Mutating a minibinder against a Chlamydia dihydroneopterin aldolase

The starting design is a helical minibinder of 85 residues, and modeling cannot say with any certainty how it sits on its target, a probable dihydroneopterin aldolase from Chlamydia.

The target sequence: MLLYRLDIADFRVWVSIGVSEQERHYPQPVLVSLSLFFKEEPKACSTDKVSDSVCYAELVSLIEEVATNNPCALIERLAKVLLEKIEKALAGQVSRIDLRVSKERPPIPDLLSPVSFSISREVP

The starting binder sequence: GLSPAQTAALYENRLADFLEALEENRRNGGGYGPEPIMAAAFKMALDYFKFTGDREVLRYVLEELRREDADYAAELVARYRAALQ

In silico complex, binder last:
Amino acid sequence: MLLYRLDIADFRVWVSIGVSEQERHYPQPVLVSLSLFFKEEPKACSTDKVSDSVCYAELVSLIEEVATNNPCALIERLAKVLLEKIEKALAGQVSRIDLRVSKERPPIPDLLSPVSFSISREVP
Amino acid sequence: GLSPAQTAALYENRLADFLEALEENRRNGGGYGPEPIMAAAFKMALDYFKFTGDREVLRYVLEELRREDADYAAELVARYRAALQ
């Protein structure tokens, strides 16, 4: 049996996030990476129709809507909220969701790389 | 709250983020209007100036915004000045 996966690597959303009000006041780039593991071969592999697969354009729109409409202090909380909404939207289609949320430029001097939080969820 | 060093990093990082976004928008054919990014950068530069007293960052940002859209940059400045009245 083949294993089937759809990846969205590094979708950028502009969000108001952070513990301090100063950090939340100006939107900052947050990267969302997502791996979706299918329960079975998507029909789109045979039909070449978007309606027979996960529409990644709709998925990134959902991510952007959720991220901008659910203000959070922590990337851990944002990741949890995103995971819950994505799992609900994809119920029955996927067996596992891997999600990572990265804050590209945290306001910490000399911390030059992004800070990330990751969740992997087995979906019934 | 943030420490003074963290506050400086916050402003510098967000300013870099907004200026990079303007450059990317320009390279990608300007599919979105740049006005929200410009407004955010302007507000950030003003807050930095209010926090530090350092006018040079504000001057630099205004020059970059004028290069992007001089009419809208002038509108942002006018709105700020009107709000001080």

All structures and effects on binding described here are computed estimates, and none has been tested by experiment. Each candidate adds one or two mutations to the template, meaning the best design so far, and is compared with it. At first the template is the starting design.

The first candidate carries R14K/K43R, in the binder's first and second helices. Binding to the target is predicted to be impaired. Both mutations keep a positive charge, exchanging arginine's flat guanidinium group and lysine's compact amine in opposite directions. Neither design can be placed reliably on the target, so contacts cannot explain the loss, and the template stays as it is.

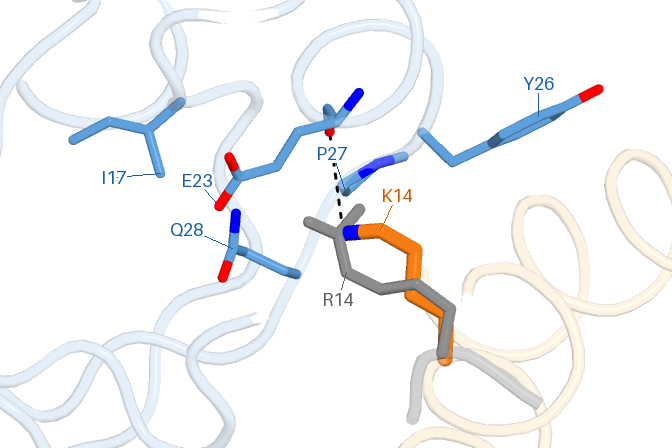
Binder mutation R14K, with the old side chain in gray, the new one in orange, and target residues including E23, Y26 and Q28 in blue. In every panel, a dashed line is a polar contact in that particular model; the text counts only contacts that most of the models share.

After Q6L/F18V, both in the first helix, the binder is expected to hold the target more loosely than the template does. Leucine replaces a polar amide, while the small, branched valine replaces an aromatic ring. The binding mode is still unresolved, which leaves the cause open. Neither mutation is kept.

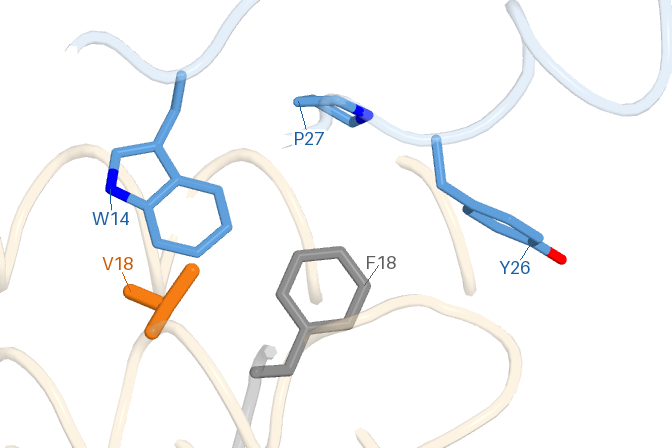
Binder mutation F18V with target residues W14, Y26 and P27.

The L2Q variant, altered in the loop at the binder's N-terminus, looks like a worse binder than the template in the prediction. A hydrophobic side chain becomes polar. This may mean that leucine is useful here, but there is no dependable picture of either complex to show why. L2 stays.

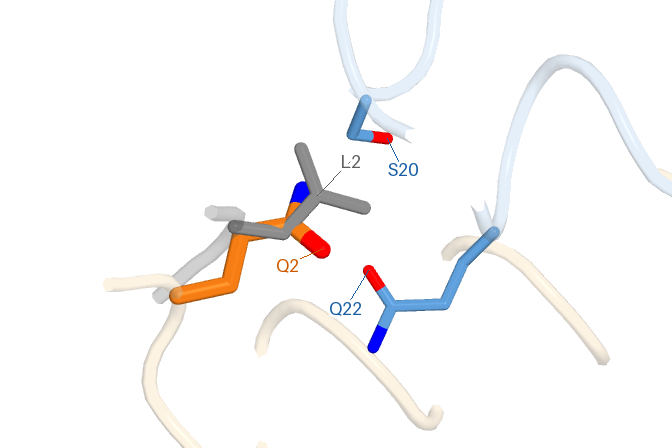
Binder mutation L2Q with target residues S20 and Q22.

The next candidate makes A16V/F18Y in the first helix. Predicted binding is greatly improved. The binder, previously without a clear placement, now settles into a defined position. Its V16 rests against target R105, while its Y18 lies against target W14 and forms a hydrogen bond to the backbone of target P27.

Valine offers more nonpolar surface than alanine to the long arginine side chain. Tyrosine keeps phenylalanine's ring, a good partner for tryptophan, and adds a hydroxyl capable of hydrogen bonding. Either could help fix the orientation, and because they arrive together the credit cannot be divided. This candidate becomes the template.

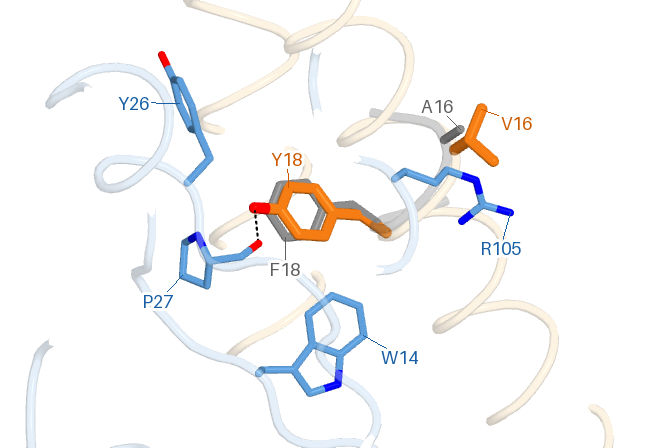
Binder mutations A16V/F18Y with target residues W14, Y26, P27 and R105.

With L10H/D17W, also in the first helix, the modeled binder holds on far more loosely than the template does. In the template, L10 nestles among target Q22, E23 and P107. Binder D17 contacts target W14 and P29 and forms a salt bridge with R105, despite the nearby negative charge of target E104. The candidate loses its defined placement. Removing the salt bridge, adding a bulky ring or making position 10 more polar could each contribute, and the pair is discarded.

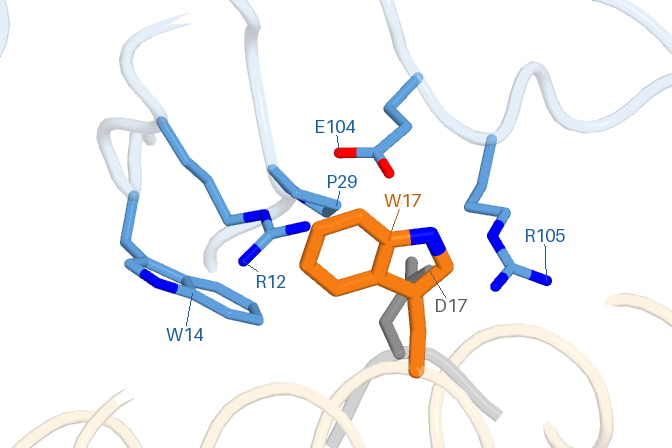
Binder mutation D17W with target residues R12, W14, P29, E104 and R105.

The K43E/M44V variant, changed in the second helix, is predicted to be a better binder than the template. Binder K43 lies against target H25 and hydrogen bonds to it; E43 also makes a hydrogen bond to H25 but leans on target Y26. V44 contacts Y26, as the longer methionine does.

Elsewhere, binder L10 gains contact with target Y26, and binder D17 is no longer close to target E104, while binder I37 and D47 lose their packing against target W14 and Y26, respectively. A small shift that eases charge repulsion may account for the gain, though neither mutation is tested alone. Both enter the template.

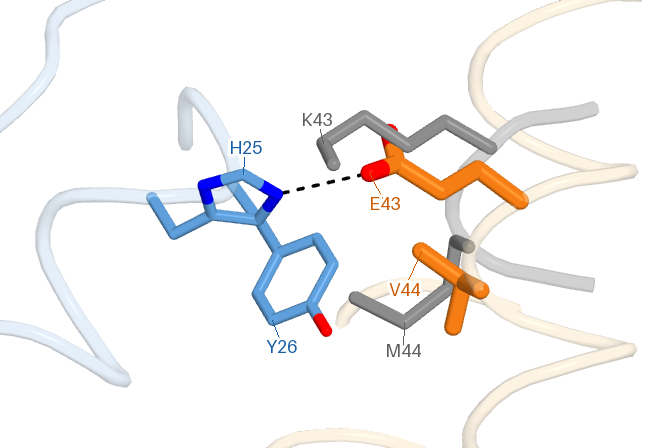
Binder mutations K43E/M44V with target residues H25 and Y26.

Under E24F/E43P, in the first and second helices, computed binding is severely impaired. Binder E24 forms a salt bridge with target R12, which the uncharged F24 only grazes. P43 gives up the contacts that glutamate makes with target H25 and Y26, and proline, lacking a backbone amide hydrogen, may also disturb the helix. Either loss could be costly, and the template keeps both glutamates.

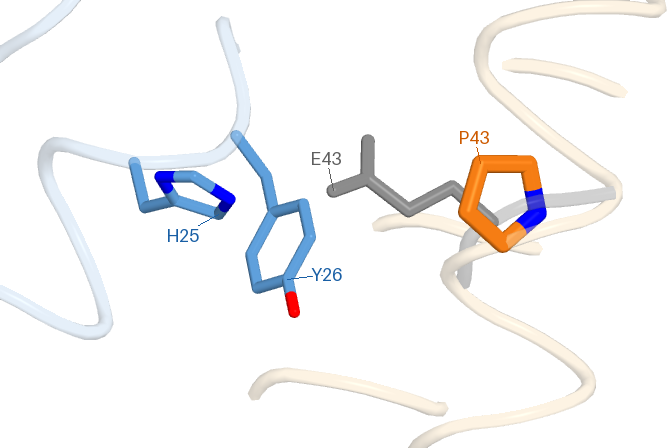
Binder mutation E43P with target residues H25 and Y26.

After T7K in the first helix, the binder is expected to hold on about as tightly as the template does. Threonine and lysine alike only brush target Q22. The position seems to lie at the rim of the interface, where extra length and a positive charge find little to do. The mutation is not carried forward.

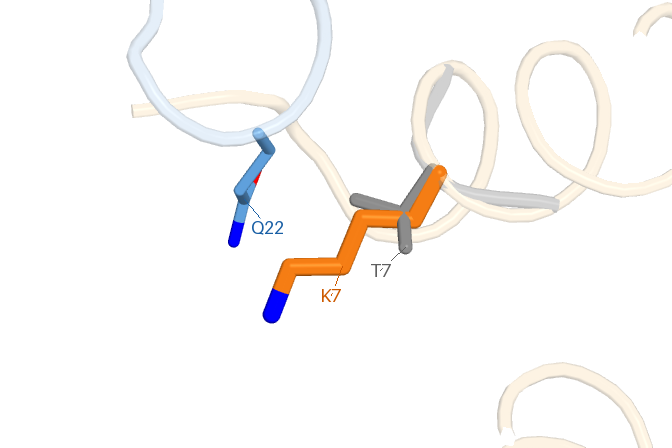
Binder mutation T7K with target residue Q22.

The R14D variant, in the middle of the first helix, looks like a far worse binder than the template when modeled. Binder R14 stretches along target Y26 and Q28, hydrogen bonding to Q28 and to the backbone of Y26. With aspartate, the binder no longer docks in a reliable way. A short, negative side chain probably cannot replace either arginine's reach or its hydrogen bond donors, so R14 remains.

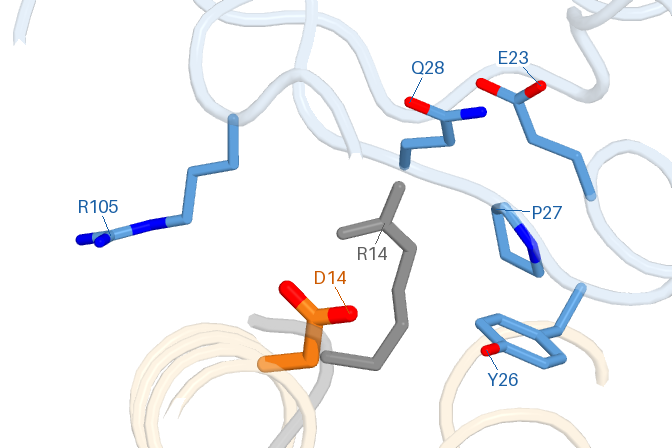
Binder mutation R14D with target residues E23, Y26, P27, Q28 and R105.

Y18H/E68N pairs a mutation in the first helix with one in the third, and binding is predicted to suffer. Binder H18 still meets target W14 but lacks tyrosine's hydrogen bond to the backbone of target P27, perhaps because it is too short. Position 68 has no lasting contact with the target in either form. Y18H is therefore the likelier cause, although the pair cannot prove it. The template is unchanged.

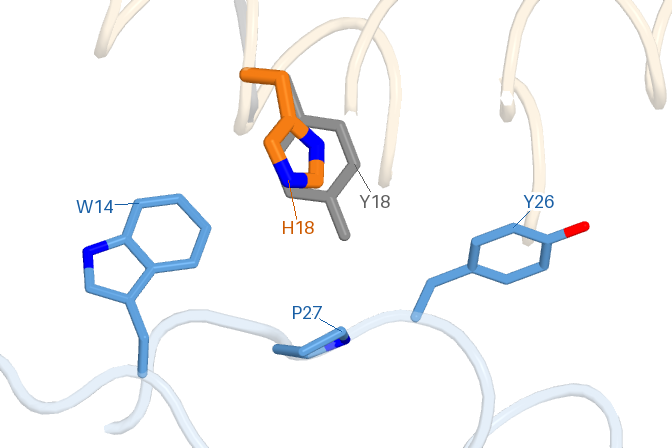
Binder mutation Y18H with target residues W14, Y26 and P27.

After L2S/N13W, in the N-terminal loop and first helix, the binder's predicted hold is much looser than the template's. Binder L2 touches target S20 and Q22, whereas S2 keeps only Q22, adding a hydrogen bond. Binder N13 hydrogen bonds to the backbone of target R105 and P106; W13 still bonds to R105 and spreads over R105, P106 and P107, but loses the bond to P106.

Binder T7 and R14 pick up contacts, yet A9 parts from target P107 and P109, and L10 from target Y26. The large ring may pry the helix out of its close fit, so that new contacts come at the price of better ones. Both mutations are dropped.

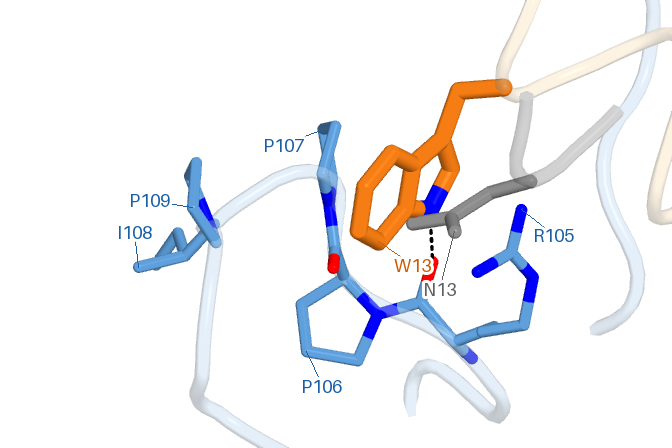
Binder mutation N13W with the target loop from R105 to P109.

The L2S/Q6M variant combines the same loop mutation with another in the first helix, and it models as a worse binder than the template. Here S2 hardly reaches target Q22. M6 settles on target P109, where Q6 only skims the loop, and binder Y11 gains a hydrogen bond to target Q22, but binder L10 loses target Y26. Together with L2Q, this suggests that a polar residue is a poor substitute for L2. The candidate is set aside.

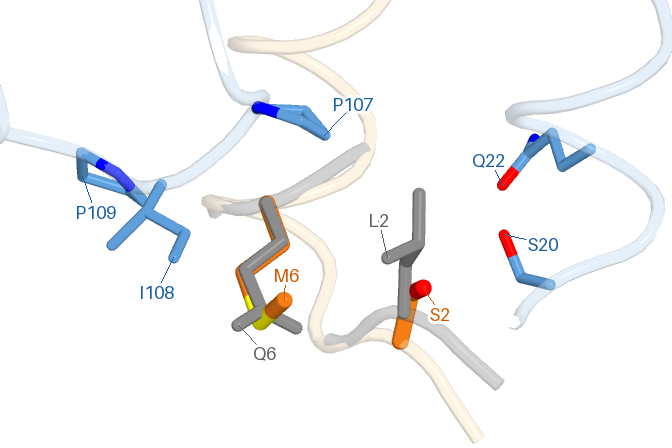
Binder mutations L2S/Q6M with target residues S20, Q22, P107, I108 and P109.

Under Y60H, in the third helix, predicted binding is preserved. Neither tyrosine nor histidine makes a persistent contact with the target, which probably explains why the size and polarity of the ring matter little. The template retains Y60.

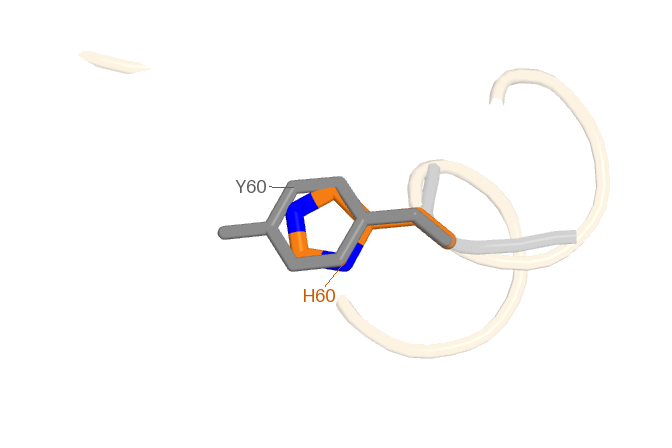
Binder mutation Y60H, with no target residue near enough to be drawn.

With V16I in the first helix, the binder is computed to grip the target about as firmly as the template does. Both branched hydrophobic side chains rest on target R105. There appears to be room for isoleucine's extra carbon but no reward for it, and V16 stays.

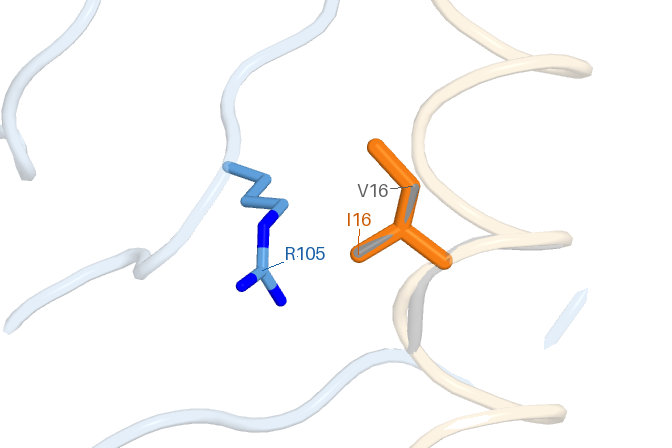
Binder mutation V16I with target residue R105.

The Q6I/L10Y variant, again in the first helix, is expected to be a far worse binder than the template. I6, like glutamine, makes only glancing contact with the target loop around P107. Y10 keeps leucine's contacts with target Q22, E23 and P107 and reaches S20 with a hydrogen bond, but leaves Y26.

Although binder D47 regains target Y26, binder L2 loses target Q22, A9 loses target P109, and E43 loses its hydrogen bond to target H25. Such scattered changes suggest that the larger ring displaces the binder, though I6 may share the blame. Neither is adopted.

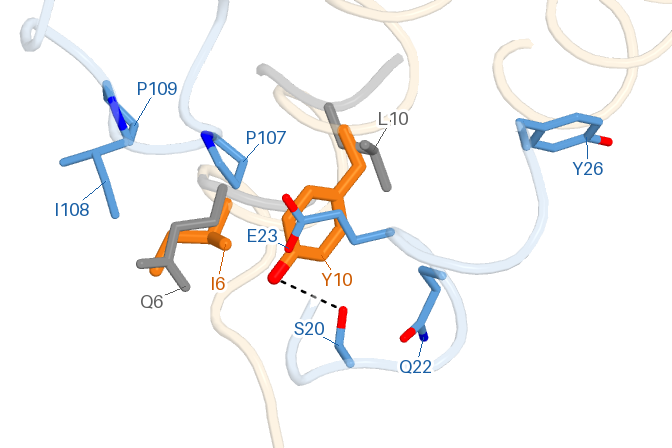
Binder mutations Q6I/L10Y with target residues including S20, Q22, Y26, P107 and P109.

R14K/E20D changes two charged residues of the first helix, and modeled binding is greatly impaired. D20 keeps the salt bridge that E20 makes with target R105. K14 retains arginine's contacts with target Y26 and adds a hydrogen bond to the backbone of E23, but no longer engages Q28. Binder L10 and Y11 also slip off target Y26, and L2 off target Q22. Both charges are conserved, so length and shape apparently matter at one or both positions. The template stands.

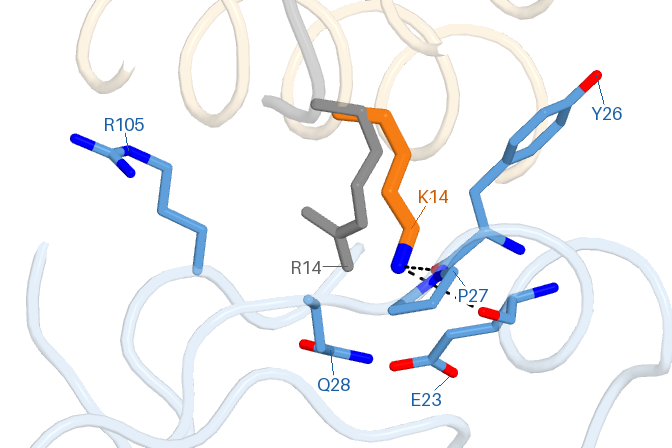
Binder mutation R14K with target residues E23, Y26, P27, Q28 and R105.

After L2Y/D17Y, in the N-terminal loop and first helix, the binder is predicted to hold on far more weakly than the template does. In the template, L2 touches target S20 and Q22, while D17 sits against target W14 and P29 and pairs with R105. The candidate has no trustworthy placement. The echo of D17W suggests that position 17 suits a small acid better than a large aromatic, although neither mutation is made alone. This pair is rejected.

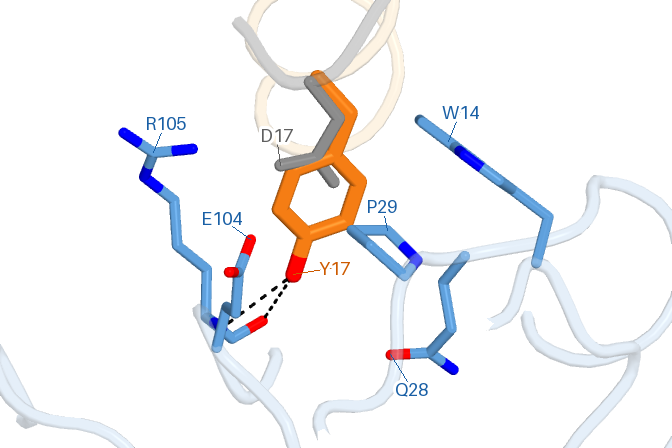
Binder mutation D17Y with target residues W14, Q28, P29, E104 and R105.

The P34I variant, in the second helix, looks like a better binder than the template in the prediction. Neither residue is in steady contact with the target, but binder I37 now lies against target W14, and binder E43 against target H25. The effect is presumably indirect: replacing the rigid proline may let the helix settle closer to the target. P34I joins the template.

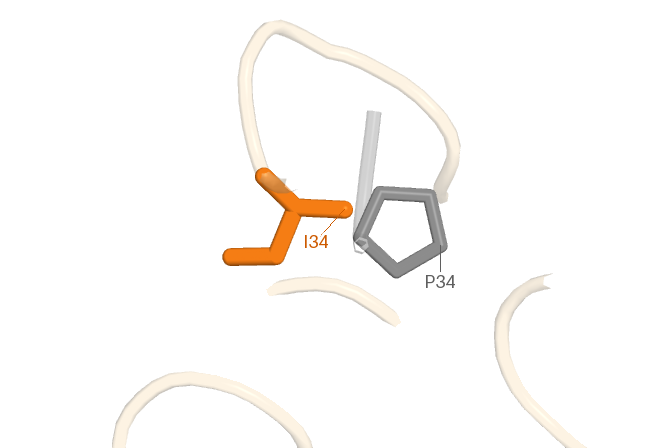
Binder mutation P34I, with no target residue near enough to be drawn.

That candidate is the best design overall. It carries A16V/F18Y/P34I/K43E/M44V, has a confidently modeled interface, and is predicted to bind far better than the starting design.

The final binder sequence: GLSPAQTAALYENRLVDYLEALEENRRNGGGYGIEPIMAAAFEVALDYFKFTGDREVLRYVLEELRREDADYAAELVARYRAALQ

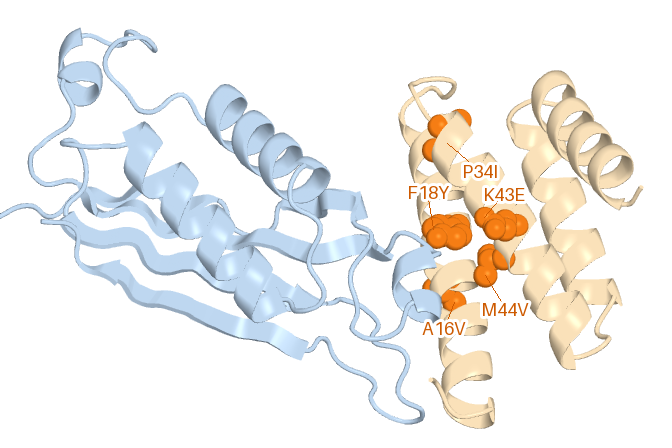
The final complex, with the target in pale blue, the binder in pale orange, and side chains that differ from the start as orange spheres.

The predictions favor a binder whose first helix carries most of the interface. Near the N-terminus it needs modest nonpolar side chains: L2 against target S20 and Q22, A9 against target P107 and P109, and L10 among target Q22, E23, Y26 and P107. Next come polar residues of the right shape, with N13 bonding to the backbone of target R105 and P106, and R14 lying along target Y26 and Q28 and, in the final model, bonding to the R105 backbone. Valine or isoleucine at position 16 suits target R105. Y18 supplies both a ring for target W14, which binder A21 also touches, and a hydrogen bond to the target P27 backbone. Acids answer the target's arginines, D17 and E20 pairing with R105 and E24 with R12.

In the second helix, the models favor isoleucine over proline at position 34, with I37 on target W14 and E43 hydrogen bonded to target H25. Binder V44 and D47 join Y11 of the first helix around target Y26. The candidates predicted to fare worst put large aromatics at binder positions 10, 13, 17 or 24, replace R14, or put proline at 43, though most of these changes are seen only in pairs. Polar replacements for L2 and smaller residues at 18 also look best avoided, as does any new contact gained at the expense of the surrounding fit.